# Substitutions in a nanobody against a Pantoea GrlR family protein

Target, a GrlR family regulatory protein from Pantoea: MKDGLYVANFQSNNKGLGSGTVLVRNDAINGGDYAYYYQGRVLGAELRLRVKQYNRNALSIFGPLNDFHLILSINEHESNGYFLEGYVEEHPSFHLQVIAKKVSEIIV

Starting nanobody (VHH): QVQLQESGGGLVQPGGSLRLSCAASGSVSRIFLIGWYRQVPGKERELVATIAINGRTLFADSARGRFTISRGNAKNTVYLQMNNLKPEDTAVYYCWSLTSDNVGSATWGQGTQVTVSS

Co-folded model of the target and the binder:
């Protein structure tokens, strides 16, 4: 994935719609939303992302899950966008799709 | 911007079938995901099915095996074929989409009522 600041929209086969913000730098991904933070790395065309709940009072697309990993395949689009799809590693029947769009360069 | 208009809802007996249509207009080339959510009064909207720009589909467990989703030739229309309908499928069905130029929010249609009742 190209370096940048991204906004992501995501949905799963168990819950509704969610959104978050991520920073991509040198294949490292860090980000979060109102319930969870995310940390991971791109390896080839795949992303393994740790997702950890920090706000137990927030509604969550992931339901009772509070510390888990996403395995996502990465598909690039021309408009500085990515379509990602995959599953929760610990619960493989939990599938999700993600659209991520670069909205800015990172500040270093 | 994208506008979405649903059609094809109605009353059907249990075990019956309906085909919902969603006509997309406006900036349709920017659609990454398009599909269907449904809402029973007093409950949150829930996923039914989506189809991505690359043709990949995602179904709720309650819809898997009974429903199919497809796009028309020009990719401006999305169809939800619903078979073996059950009373619990009674809801307002909304077309929705995610686009590359509307980051952080979905676009919703106005909804079409599906009622499964004898």

The site lay mainly on the target's strands, where F83, I99, V7 and L17 offered nonpolar surface among the polar N9, Q11, H77, E85, Q97 and K101. The nanobody approached with all three CDRs. Numbering runs sequentially along each chain, without an antibody scheme.

All structures and binding outcomes here were computed, not measured. Each round modified the incumbent, the best design so far, and its substitutions were carried forward only if they improved on it.

Round 1. The binder changed S to D at position 100 and G to N at 104, in CDR3. The old residues made backbone hydrogen bonds to target K101 and N9, respectively. After these substitutions, the binder was predicted to bind more loosely. No reliable pose emerged, so neither could be singled out.

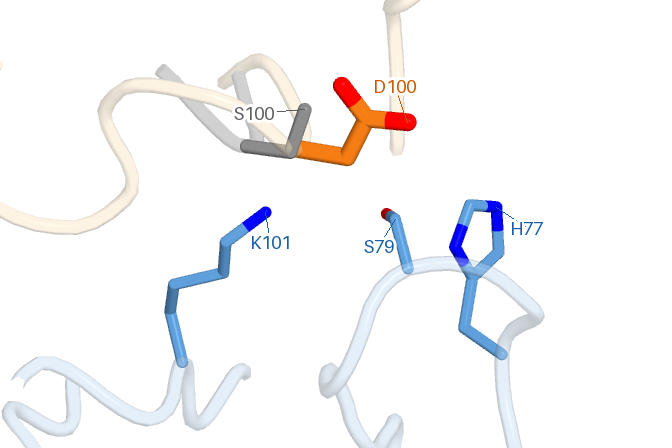
S to D at binder position 100 near target H77, S79 and K101, with the old side chain gray, the new one orange and target residues blue. In every panel, a dashed line is a polar contact in that particular model; the text counts only contacts that most of the models share.

Round 2. In CDR2, R became D at position 56 and L became F at 58. R56 had formed a salt bridge with target E85, while L58 lay against target Q11, S12, N13 and Q97. Our model suggested that the pair greatly hindered recognition. The binder's placement became uncertain. Aspartate may have repelled E85, or phenylalanine may have fitted poorly.

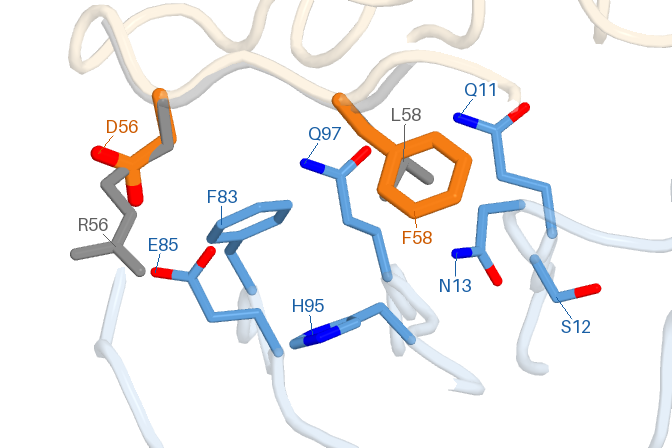
R to D at 56 and L to F at 58, overlaid on the earlier pose near target Q11, N13, E85 and Q97.

Round 3. N became I at position 54, which rested on target F83, and A became P at 106, which grazed target L17. When these were modeled, the complex was about as stable as before. Both contacts persisted. Binder R56 gained contact with F83 while binder G104 lost its bond to target N9, perhaps an even trade.

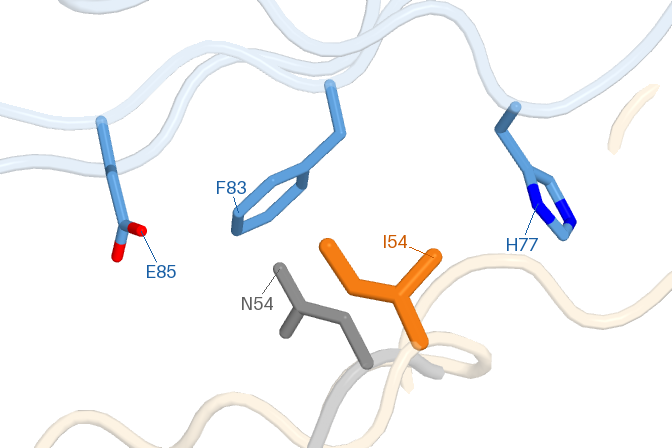
N to I at 54, with target H77, F83 and E85.

Round 4. R became K at position 56, the partner of target E85, and D became N at 101, which brushed target K101. In this binder, the substitutions reduced predicted binding. No dependable pose was found. Lysine kept the charge, so arginine's reach and shape may have mattered, though the second change clouded that inference.

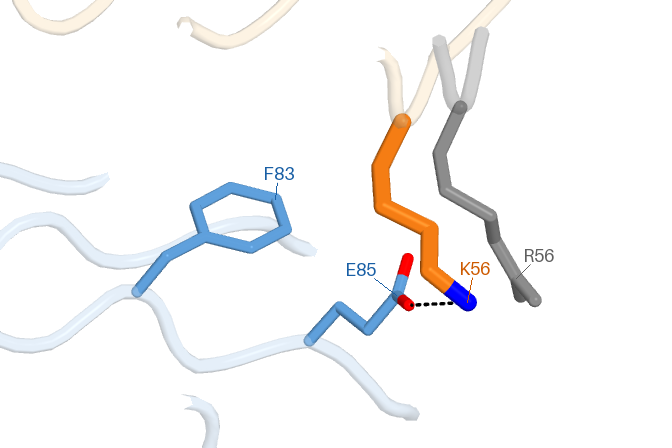
R to K at 56, with target F83 and E85.

Round 5. F became W at position 32 in CDR1, and G became L at 104. F32 had touched target H77 and I99, and G104's backbone had bonded to target N9. With these substitutions, engagement was expected to be enhanced, and the variant became the incumbent. W32 additionally reached target G81 and E78, hydrogen bonding to the latter, while L104 met target V7. Binder V103 took over the bond to N9, binder Y37 and D61 gained contacts, and binder T50 lost its bond to target Q11. Both larger side chains plausibly covered more surface, but their contributions were not separated.

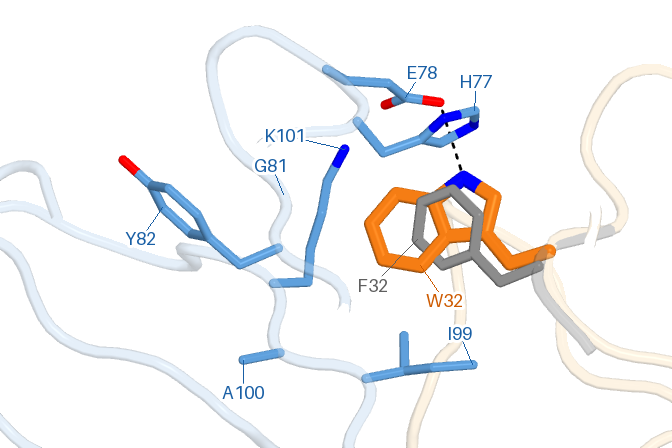
F to W at 32, with target H77, E78, G81 and I99.

Round 6. N became F at position 54, which now only skimmed target F83. After this substitution, the binder was predicted to bind as before. The new ring settled against F83, as did binder L33, but this extra nonpolar contact apparently added little.

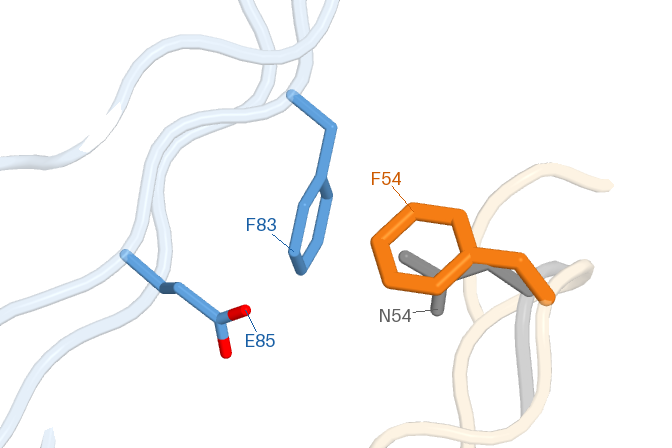
N to F at 54, with target F83 and E85.

Round 7. W became N at position 32, and I became T at 53. W32 had covered target H77, E78, G81 and I99, and I53 had leaned on H77. Our model suggested that the pair severely hindered recognition. It gave no trustworthy pose. Two smaller, polar side chains probably left too little packing around H77.

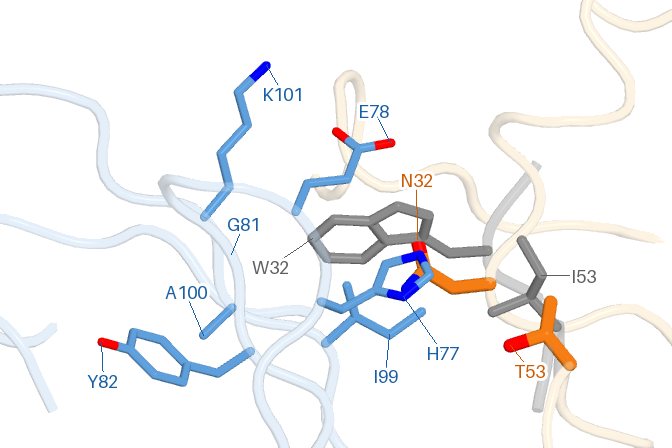
W to N at 32 and I to T at 53, with target H77, E78, G81 and I99.

Round 8. L became D at position 33, beside target I99, and V became Y at 103, which contacted target V7, N9, I99 and K101. When these were modeled, the complex was strongly destabilized. Its geometry was unresolved. A charge against I99 could have been costly, as could tyrosine's bulk.

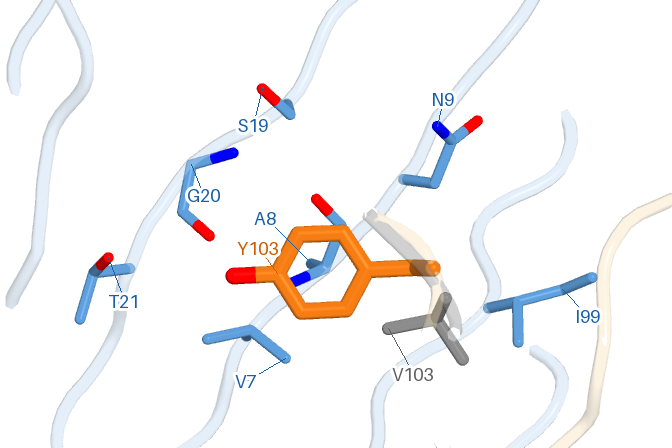
V to Y at 103, overlaid on the earlier pose near target V7, N9 and I99.

Round 9. R became Y at position 56, which paired with target E85, and L became I at 98, which sat on target N9 and I99. In this binder, the substitutions sharply reduced predicted binding. No convincing pose remained. Tyrosine could not supply the salt bridge, and isoleucine's branching may also have disturbed the fit.

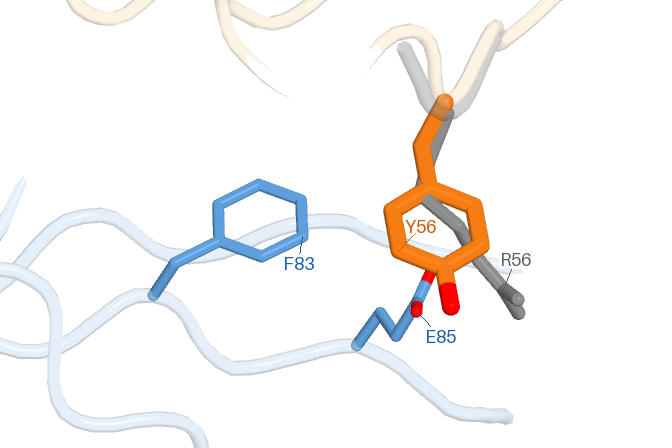
R to Y at 56, overlaid on the earlier pose near target F83 and E85.

Round 10. L became N at position 33, next to target I99, and F became P at 59, which grazed target N13. With these substitutions, engagement was expected to be greatly impaired. The binder could not be placed reliably. As in round 8, a polar residue at 33 was a suspect, although proline may have distorted the backbone.

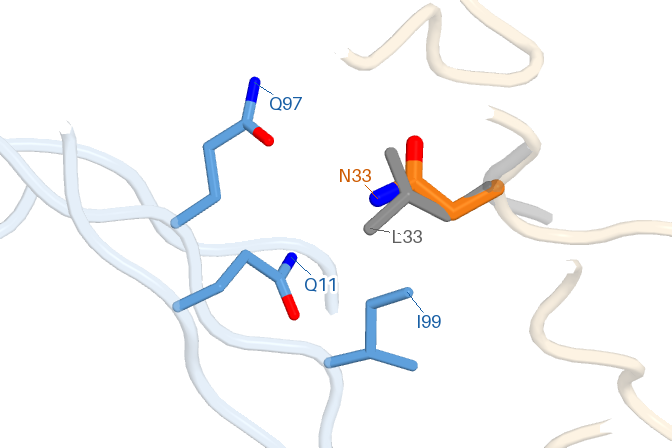
L to N at 33, overlaid on the earlier pose near target Q11, Q97 and I99.

Round 11. A became T at position 52, against target F83, and F became L at 59, marginally touching target N13. After these substitutions, the binder was expected to bind as before. Both contacts survived, binder L33 reached target Q11, and binder S100 bonded to target K101. Both positions seemed to accept modest changes.

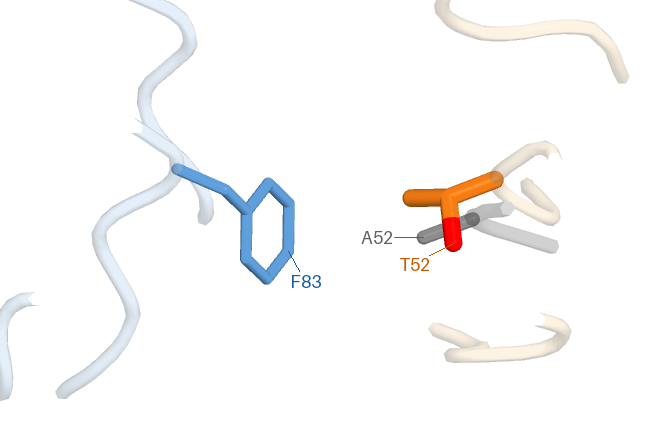
A to T at 52, with target F83.

Round 12. D became G at position 101, which had no persistent target contact. Our model suggested that this enhanced recognition, and the variant became the incumbent. The glycine backbone and neighboring S100 both hydrogen bonded to target K101. Binder Y37 and T57 gained bonds to target Q11 and Q97, respectively, while binder T50 lost its bond to Q97 and binder V103 lost contacts with target V7 and N9. Glycine's flexibility probably let CDR3 settle differently.

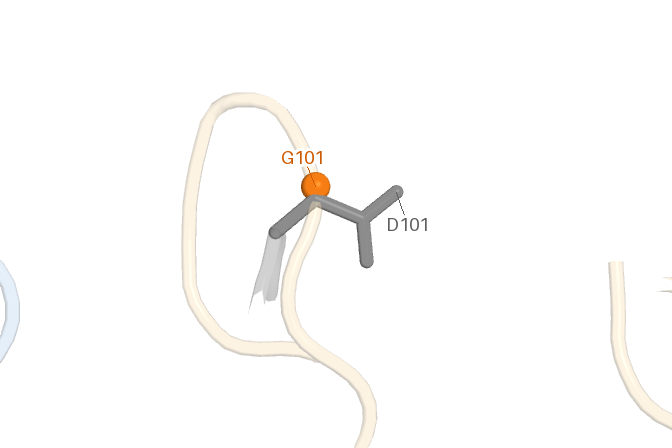
D to G at 101, with no target residue close enough to draw.

Round 13. W became S at position 96, on target L17, and L became W at 104, which lay across target V7, N9, I99 and K101. When these were modeled, the complex was heavily destabilized. No credible pose emerged. Tryptophan may have been too large at 104, or serine too small at 96.

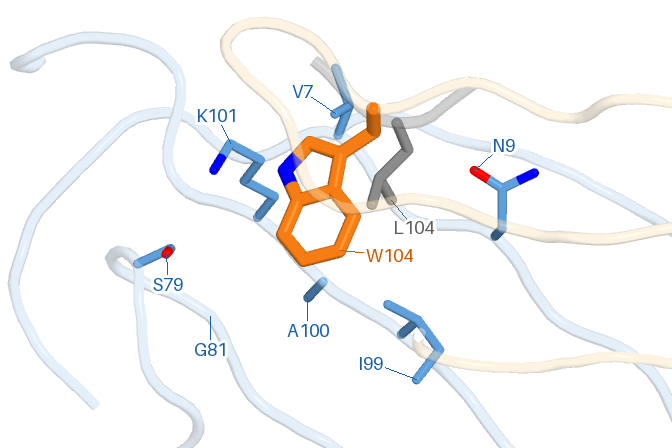
L to W at 104, overlaid on the earlier pose near target V7, N9, I99 and K101.

Round 14. W reverted to F at position 32, which touched target H77, G81 and I99, and L became R at 98, on target N9 and I99. In this binder, the pair greatly reduced predicted binding. The pose was indeterminate. Because the starting design had accommodated F32, a long, charged arginine against I99 was the likelier cause.

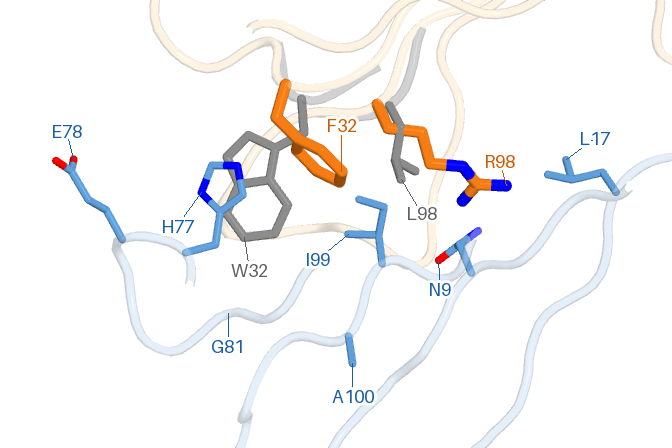
W to F at 32 and L to R at 98, overlaid on the earlier pose near target N9, H77 and I99.

Round 15. L became R at position 58, against target Q11, S12, N13 and Q97, and S became T at 100, which hydrogen bonded to target K101. With these substitutions, engagement was expected to be severely impaired. No stable placement was found. As in round 2, a bulkier residue may not have fitted leucine's space.

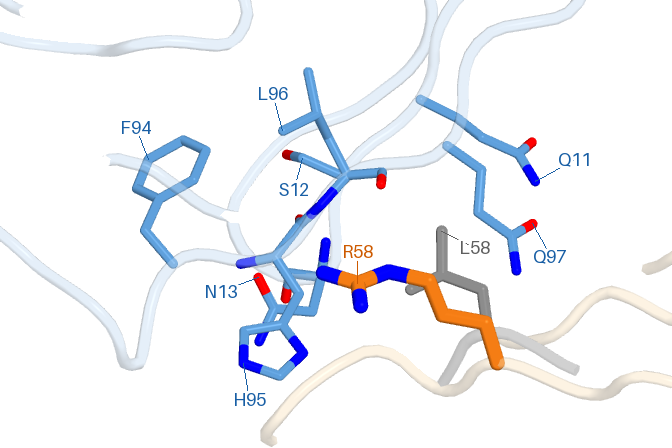
L to R at 58, overlaid on the earlier pose near target Q11, S12, N13 and Q97.

Round 16. T became V at position 57, whose backbone bonded to target Q97, and S again became T at 100, the partner of target K101. After these substitutions, the binder was predicted to bind more loosely. Both hydrogen bonds gave way to glancing contacts, a plausible cause, and binder Y37 left target G16. A pose survived with T100, pointing toward R58 as the larger problem in round 15.

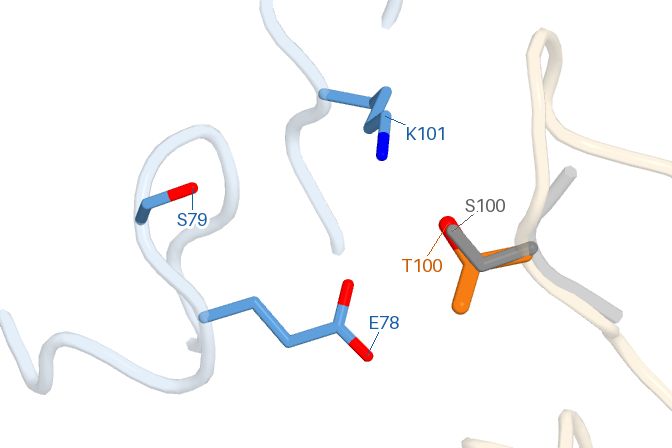
S to T at 100, with target E78, S79 and K101.

Round 17. I became K at position 53, on target H77, and W became L at 96, on target L17. Our model suggested that the pair did not appreciably affect recognition. K53 kept H77 and added a salt bridge to target E78. This may have offset L96's lack of sustained contact and the loss of binder S100's bond to target K101.

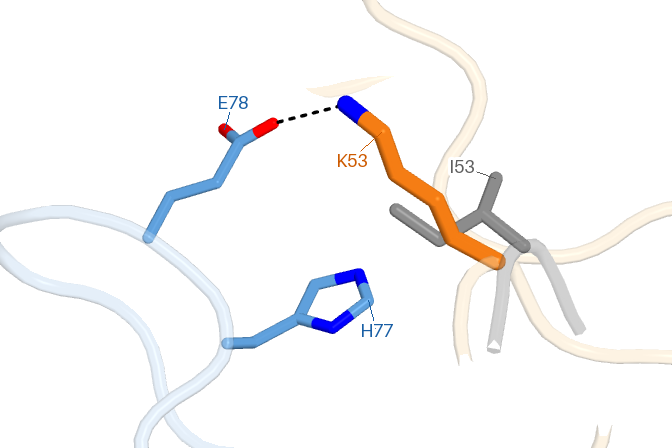
I to K at 53, with target H77 and E78.

Round 18. N again became F at position 54, which still only brushed target F83. When this was modeled, the complex was essentially unaffected. The ring met target H77 and F83, binder W32 and W108 gained contacts, and binder Y37 lost one. As in round 6, added packing here seemed to count for little.

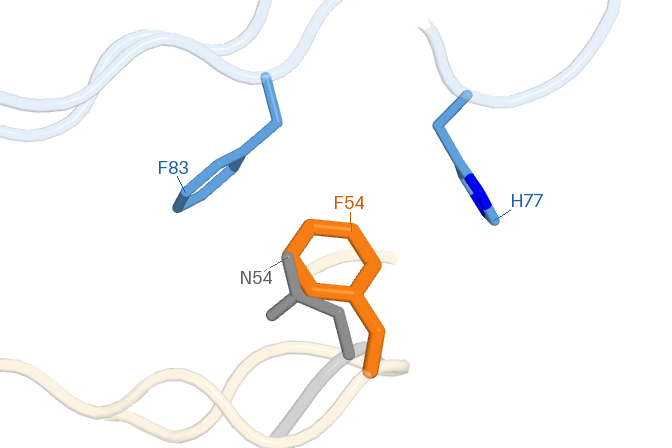
N to F at 54, with target H77 and F83.

Round 19. L became V at position 33, against target I99, and N became D at 102, which grazed target K101 and V103. In this binder, the pair greatly boosted predicted binding, and the variant became the incumbent. Both residues kept their contacts. Binder W32, I53 and N54 closed onto target F83, while binder R56 left it. The smaller valine may have let these loops approach, and aspartate may have complemented K101 without a salt bridge, but neither was tested alone.

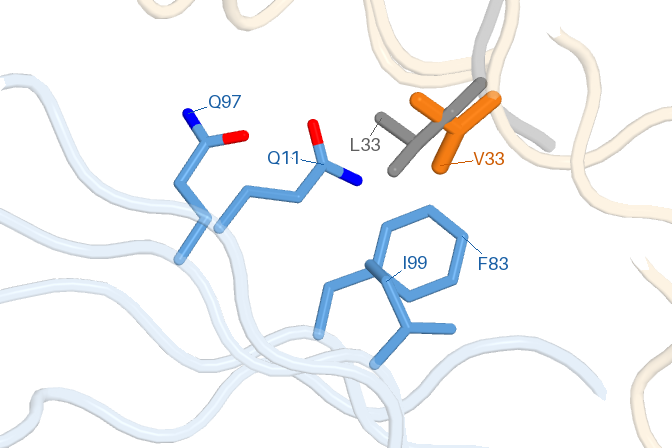
L to V at 33, with target Q11, F83, Q97 and I99.

The best design overall came from round 19 and carried W32, V33, G101, D102 and L104. It had a confidently modeled interface and was predicted to bind far better than the start.

Final sequence: QVQLQESGGGLVQPGGSLRLSCAASGSVSRIWVIGWYRQVPGKERELVATIAINGRTLFADSARGRFTISRGNAKNTVYLQMNNLKPEDTAVYYCWSLTSGDVLSATWGQGTQVTVSS

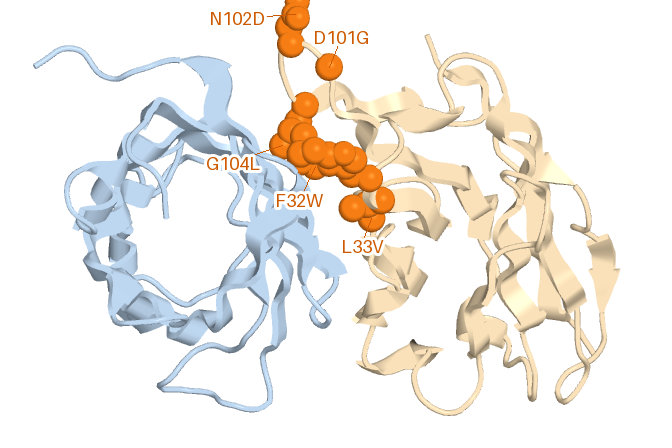
The final complex, with the target pale blue, the binder pale orange and side chains differing from the start as orange spheres.

The predictions favored nonpolar cover over target I99, F83 and V7. The binder supplied it with a large aromatic at 32, a compact aliphatic at 33 and leucines at 98 and 104. Around that patch, they favored arginine at 56 for target E85, leucine at 58 against target Q11 to N13 and Q97, and serine at 100 with glycine at 101 for hydrogen bonds to target K101. The final framework also contributed, with binder E46 paired to target K15 and binder D61 bonded to target N13.

The predictions disfavored polar residues at binder position 33, a small polar one at 32, replacing R56 or L98, enlarging L58, and large aromatics at 103 or 104. These warnings all came from paired substitutions, so individual blame remained uncertain. Extra nonpolar bulk at 54 offered no predicted gain.